Shaping an antibody Fv against an Imm1 family immunity protein

Target, an Imm1 family immunity protein from the Burkholderia cepacia complex: MNGKDCTSVVFSTDGETVFSARGGDDNRYVAFLAIATDDTFFTLIDPDKPDGECVDLVVGEQRGSYSMRQCVARATVIQAALHFCQFGKPDPSLNWQEG

Starting antibody: VH: EVQLVESGGDLVKPGGSLKLSCAASGFKSKFSFYSWVRQTPDKRLEWVATIQTPGSILYYPDTVKGRFTISRDNAKNTLYLQMSSLKSEDTAMYYCTRGRMDLILFRGTMEYWGQGTSVTVSS VL: NIMMTQSPSSLAVSAGEKVTMNCKSSQSLLSSEYGKNYLAWYQQKPGQSPKLLIYWASTRYSGVPDRFTGSGSGTDFTLTISSVQTEDLAVYYCHQNLYYDQSTFGGGTKLEIK

Co-folded model of the target and the binder:
């Protein structure tokens, strides 16, 4: 399969672990890491952004309102993706919100 | 036993504010779409707001965007709808709903509905 | 926004009769990404909350009797009750959610039992 870049990666020992990143306008990406078998979900965050403020983004074909803290830079996404490709885990040097 | 229980409906004056709550219990998975759907006195159903959990992605129709805010307290499994600048057309029974989400696939449905809480906006 | 039109607005039938009701959308509800029609049917009995009957146009939700059949694709959808029971007295709503910020319901079809 398939020509996907590090902004959208399916990595699986059993098909249940996913790292996903989407976006690109104005260096704004939304990324998460999910493990469905133990119901674990981590959202990559930028802790320097204000809490409680939201921005509208088109992600995939869906328009939604996202916390500004979920909007991370491309470089942060690449770092998270590389760590995931190597270890299958959240990069501990980056900031994640569980839940 | 899965359950959704709404509360907080009241009589308010135009321009007022109200916060609705929905207690969710018995659901195993954290992956879901929680929505508020209202039924107006003429029996029409209108979708009002959705929160995609986890990740807290929010969706609103234009009719309430900027006036209503959906939120969720993950620790308490409680969903909220903060309503402001209320108008007479906001008068309705407000239902809390939950839809199934497989890891990345939403079915587009409201599989569970609460009993509703009544909001009346009147002078 | 995607408009949903249901017909008829009401009908009355005798128990045991076949009932057909229609739902038409102003745009196709077929997702190009998933190959599914994002059309659902809900039943609301008097004094109760709505209950899901059918999703993806034709898939019965768990516990729904097989007398309820959903069909159609694209813009034209049908709910059929093959042999109406007295407990089927309800308003039936179709619903689309192709885009998550544009979820809409039809106006409903009221089914009465003579």

The heavy chain starts against the target's A34, D39, F41 and R63 to Y66 strand, while the light chain meets target Q62. Numbering is sequential along each chain. All structures and outcomes here are computed, and none has been confirmed by experiment.

Q: Heavy-chain K28 grazes target D39, and heavy-chain L58 pairs backbones with target S65. Should heavy-chain K28H/L58I be considered a downgrade from the start?

A: Yes, a predicted downgrade. Both contacts persist, but heavy-chain P54 and G55 lose target G99, which may explain the decline.

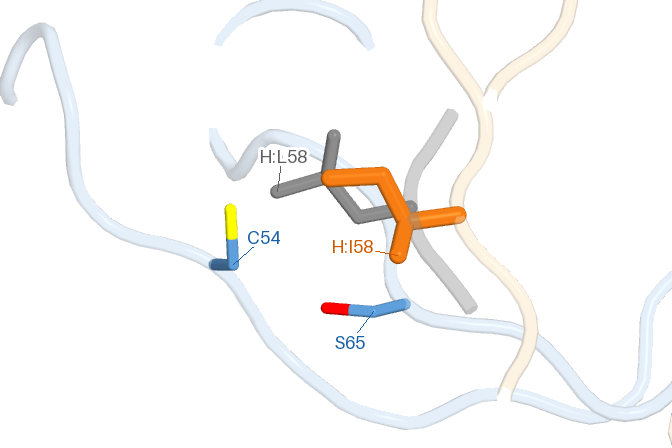
Heavy-chain L58I near target C54 and S65, with the old side chain gray, the new one orange and target residues blue. Dashes in these pictures mark polar contacts in a single prediction; only those that persist from model to model count as bonds in the text.

Q: Heavy-chain P54 rests on target F41 and G99, and the light-chain L98 backbone hydrogen-bonds to target Q62. Should we expect heavy-chain P54Q/light-chain L98M to improve the binder?

A: No, expect a large decline. The variant cannot be placed reliably on the target, so contacts offer no explanation.

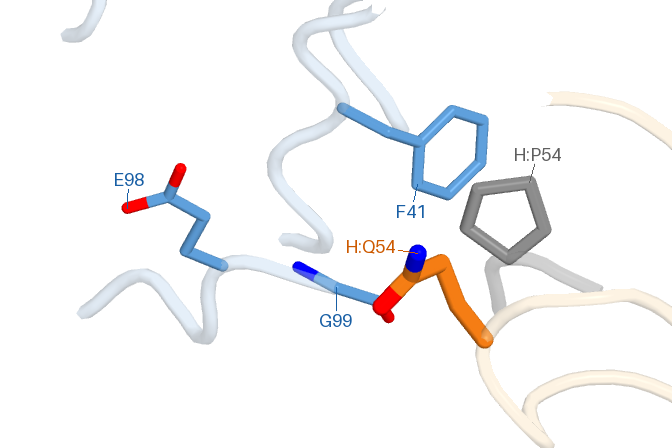
Heavy-chain P54Q, overlaid on the earlier design's pose, near target F41, E98 and G99.

Q: Heavy-chain F31 touches target D39 and F41, and heavy-chain I57 touches target Y66. Is heavy-chain F31W/I57V a tighter or looser binder than the start?

A: Looser, as modelled. W31 reaches target A34, A36 and F41 but leaves D39, while V57 keeps target Y66. Tryptophan may be too bulky, or valine may cover the tyrosine less well.

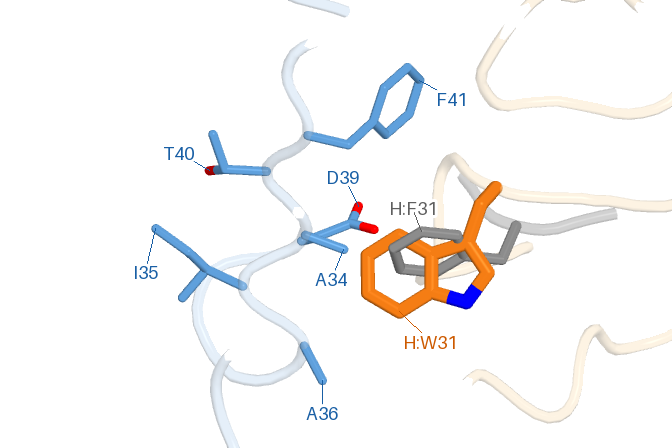
Heavy-chain F31W near target A34, A36, D39 and F41.

Q: Heavy-chain P54 lies against target F41 and G99, and the heavy-chain G55 backbone bonds to target Q70 and G99. How would you characterise heavy-chain P54I/G55A?

A: Neutral: predicted binding is about the same, and the starting design stays. I54 touches target F32 and F41 and bonds through its backbone to T43, while A55 keeps target Q70. Losing target G99 may offset the gains.

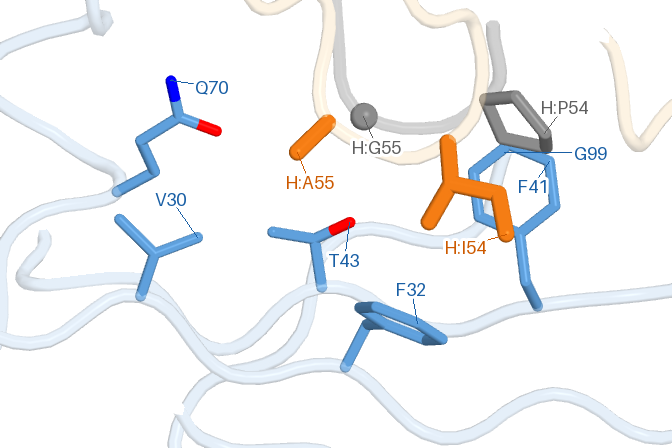
Heavy-chain P54I/G55A near target F32, F41, T43, Q70 and G99.

Q: Heavy-chain G55 bonds to target Q70 and G99, while light-chain Y100 leans on target Q62 and bonds to it through its backbone. Does heavy-chain G55Q/light-chain Y100L affect binding?

A: It seems to: predicted binding improves, making this the best design so far. Q55 gives up target G99 but keeps Q70 and lies against F41, while L100 preserves the target Q62 contacts. Light-chain Y99 now touches and hydrogen-bonds to target E61. Covering F41 and engaging E61 may both help, though neither swap is tested alone.

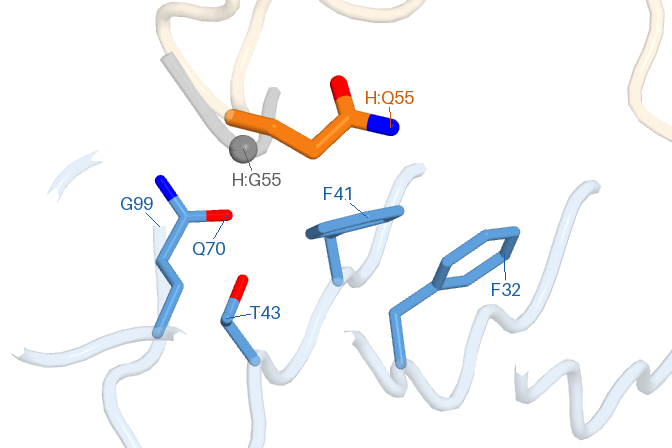
Heavy-chain G55Q near target F41, Q70 and G99.

Q: Heavy-chain I57 contacts target Y66, and light-chain Y99 bonds to target E61 and touches E61 and Q62. Is heavy-chain I57L/light-chain Y99H a downgrade from the best design so far?

A: Yes, a large predicted downgrade. No dependable arrangement of the complex emerges, leaving the cause unclear.

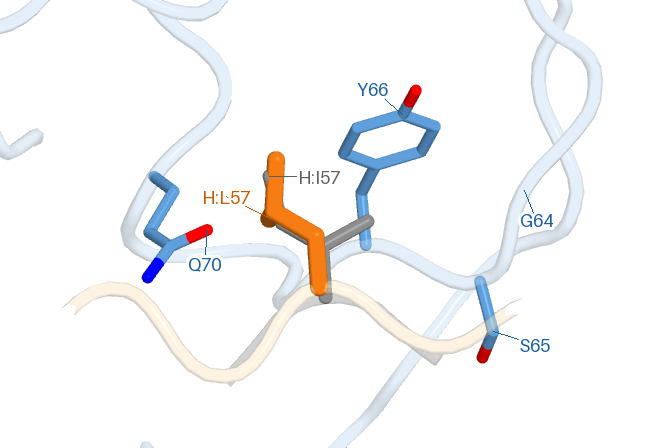
Heavy-chain I57L near target G64, S65, Y66 and Q70.

Q: Heavy-chain F31 now touches target A34, D39 and F41, while heavy-chain I104, in CDR-H3, only brushes target G15 and V18. Should we expect improvement from heavy-chain F31I/I104L?

A: Yes, improvement is expected, and both swaps carry forward. I31 keeps only target F41, while L104 settles against target G15 and V18. Leucine branches farther from the backbone than isoleucine, which may suit this nonpolar patch, although I31 could also contribute.

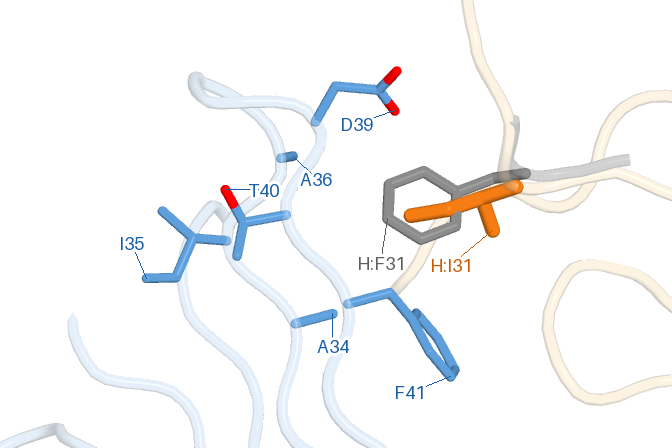
Heavy-chain F31I near target A34, D39 and F41.

Q: Heavy-chain L58 touches and pairs backbones with target S65, and heavy-chain L103 covers target V18, A34 and A36. Relative to the best design so far, is heavy-chain L58Q/L103Y tighter or looser?

A: Looser, by prediction. Q58 retains the target S65 contacts, but Y103 only skims target V18, F32 and A34. A large, rigid ring probably fits this aliphatic surface less well than leucine.

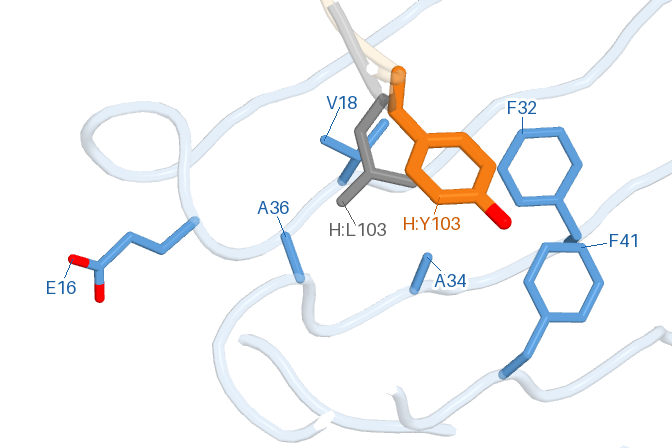
Heavy-chain L103Y near target V18, F32, A34 and A36.

Q: Heavy-chain Q55 engages target F41 and Q70, and light-chain L100 engages target Q62. What is the effect of restoring the starting residues with heavy-chain Q55G/light-chain L100Y?

A: Strongly unfavourable: computed binding suffers. G55 scarcely reaches target T43 and Q70, and although Y100 holds target Q62, light-chain Y99 and D101 lose their bonds to target E61 and R63. This supports the glutamine and leucine as a pair without separating their roles.

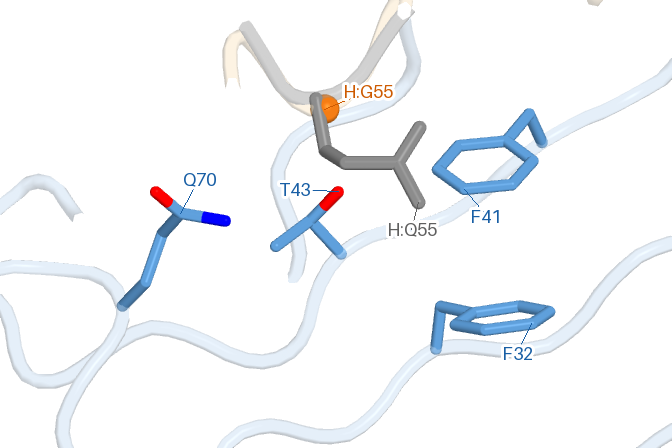
Heavy-chain Q55G near target F41, T43 and Q70.

Q: Heavy-chain K30 touches and hydrogen-bonds to target D39, and light-chain Y99 engages target E61 and Q62. Does heavy-chain K30R/light-chain Y99R affect binding?

A: It seems to: predicted binding weakens. R30 adds a salt bridge to target D39, but R99 makes only a bond to the target E61 backbone. Losing the tyrosine's packing may outweigh the new charge pair.

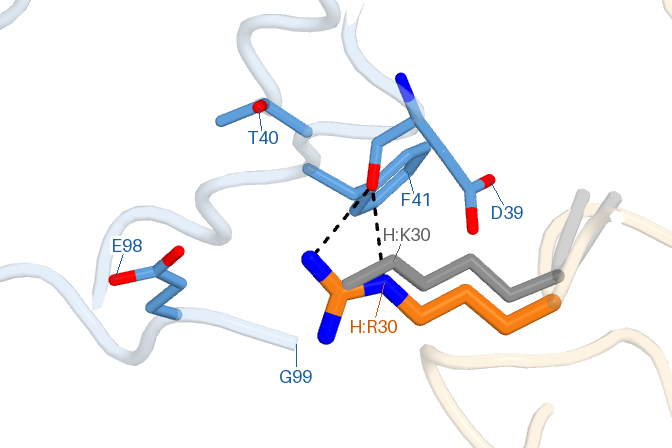
Heavy-chain K30R near target D39, T40 and F41.

Q: Heavy-chain Q55 meets target F41 and Q70, and heavy-chain L104 covers target G15 and V18. Should heavy-chain Q55A/L104P count as a downgrade?

A: Yes, a steep one is predicted. A55 hardly reaches target F41 or Q70, P104 shifts to target V10, and light-chain Y99 loses target E61. Both replacements may be too short, and proline may also distort CDR-H3.

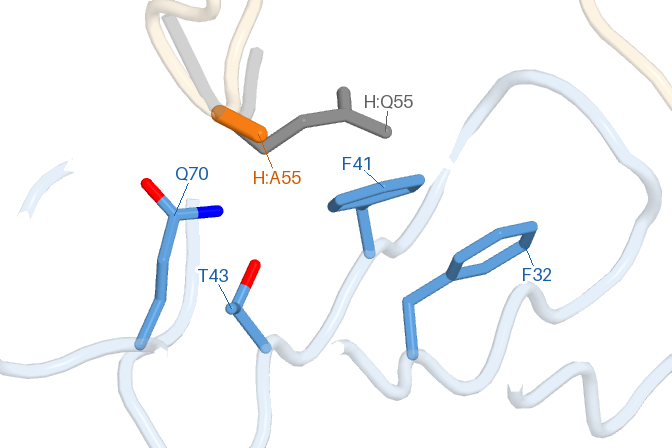
Heavy-chain Q55A near target F41, T43 and Q70.

Q: Light-chain L98 grazes target Q62, while light-chain L100 rests on it and bonds to it through its backbone. Should light-chain L98I/L100T improve the binder?

A: No, expect a decline. I98 remains peripheral, and T100 keeps the backbone bond but trades packing for a side-chain hydrogen bond. Covering target Q62 may matter more than adding a polar partner that competes with water.

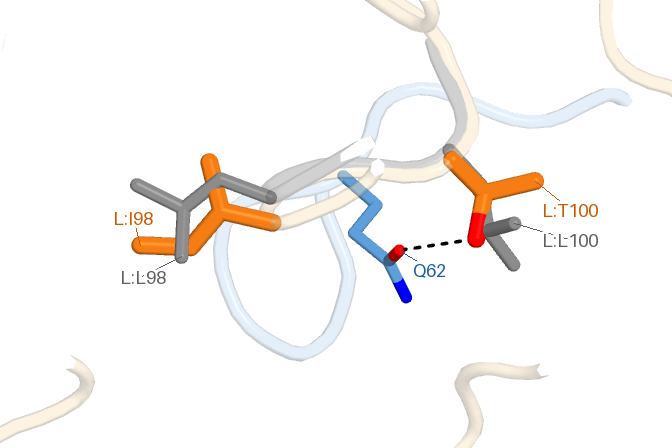
Light-chain L98I/L100T near target Q62.

Q: Heavy-chain Y59 lies over target R63 and G64, and light-chain Y99 engages target E61 and Q62. Is heavy-chain Y59K/light-chain Y99L tighter or looser?

A: Much looser, as modelled. K59 exchanges packing for a bond to the target R63 backbone, and L99 keeps only target Q62. Leucine has no hydroxyl to offer E61, and lysine probably covers the strand less well than a flat ring.

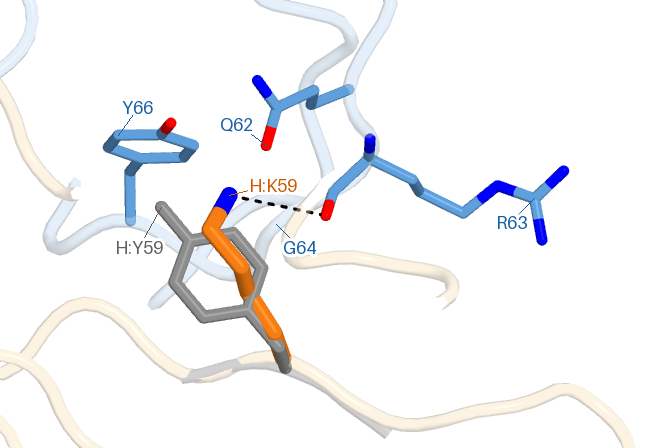
Heavy-chain Y59K near target Q62, R63, G64 and Y66.

Q: Heavy-chain L104 sits on target G15 and V18, while light-chain D101 touches target Q62 and R63 and bonds to the R63 backbone. How would you characterise heavy-chain L104P/light-chain D101P?

A: Unfavourable: predicted binding suffers greatly. P104 again moves to target V10, and P101 touches target R63 without the bond. Light-chain bonds to target E61 and Q62 also disappear, suggesting that proline disturbs the loop shapes.

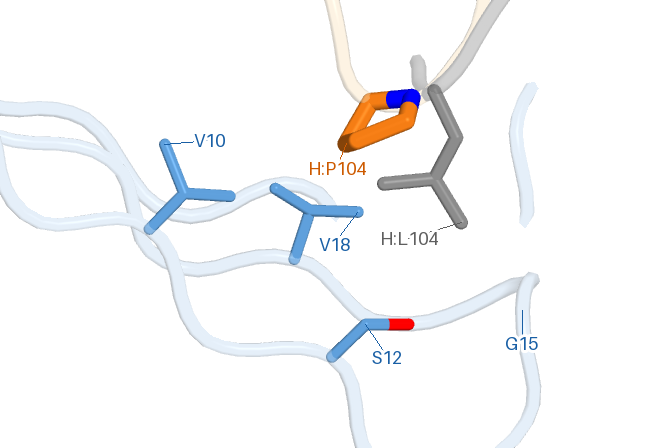
Heavy-chain L104P near target V10, G15 and V18.

Q: Heavy-chain P54 contacts target F41 and G99, and light-chain D101 holds target Q62 and R63. Does heavy-chain P54R/light-chain D101Y change binding?

A: It seems to: computed binding weakens sharply. R54 adds a salt bridge to target D39 and a bond to the G99 backbone. However, Y101 lacks the bond to target R63, and light-chain Y99 loses its bond to target E61, losses that may dominate.

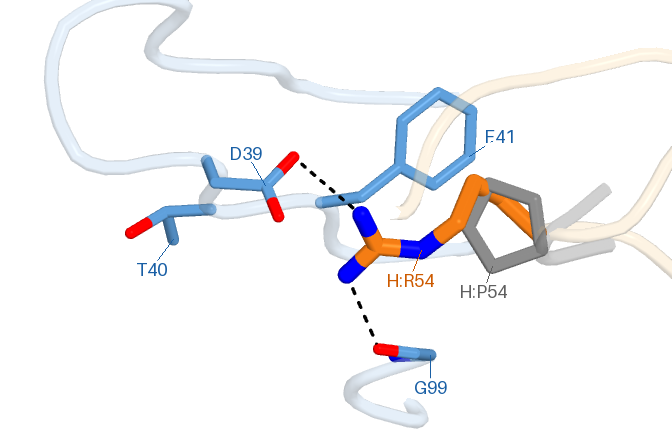
Heavy-chain P54R near target D39, F41 and G99.

The best design overall carries heavy-chain F31I/G55Q/I104L and light-chain Y100L. It is predicted to bind far better than the start, with a confidently modelled interface.

Final antibody: VH: EVQLVESGGDLVKPGGSLKLSCAASGFKSKISFYSWVRQTPDKRLEWVATIQTPQSILYYPDTVKGRFTISRDNAKNTLYLQMSSLKSEDTAMYYCTRGRMDLLLFRGTMEYWGQGTSVTVSS VL: NIMMTQSPSSLAVSAGEKVTMNCKSSQSLLSSEYGKNYLAWYQQKPGQSPKLLIYWASTRYSGVPDRFTGSGSGTDFTLTISSVQTEDLAVYYCHQNLYLDQSTFGGGTKLEIK

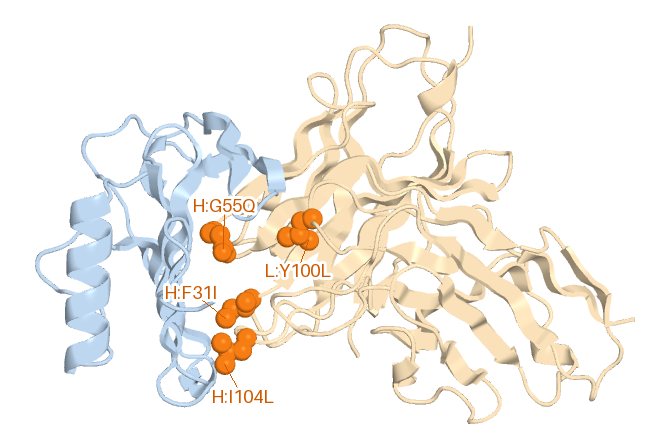
The final complex, with the target pale blue, the binder pale orange and side chains that differ from the start as orange spheres.

On the heavy chain, the predictions favor medium-sized aliphatic side chains over the target's nonpolar patch: I31 on target F41, L103 on target V18, A34 and A36, and L104 on target G15 and V18. Heavy-chain P54 and Q55 also cover target F41, glutamine offering reach that glycine and alanine lack. Heavy-chain K30 holds target D39, while heavy-chain I57, L58 and aromatic Y59 follow the target's R63 to Y66 strand.

On the light chain, they favor tyrosine at 99 to bond with target E61, leucine at 100 to cover target Q62, and aspartate at 101 to accept a bond from the target R63 backbone.

Because swaps come in pairs, individual blame is uncertain. Still, the predictions argue against bulkier rings at heavy-chain 31 and 103, proline at heavy-chain 104 or light-chain 101, and gaining a salt bridge to target D39 at the expense of the CDR-L3 contacts.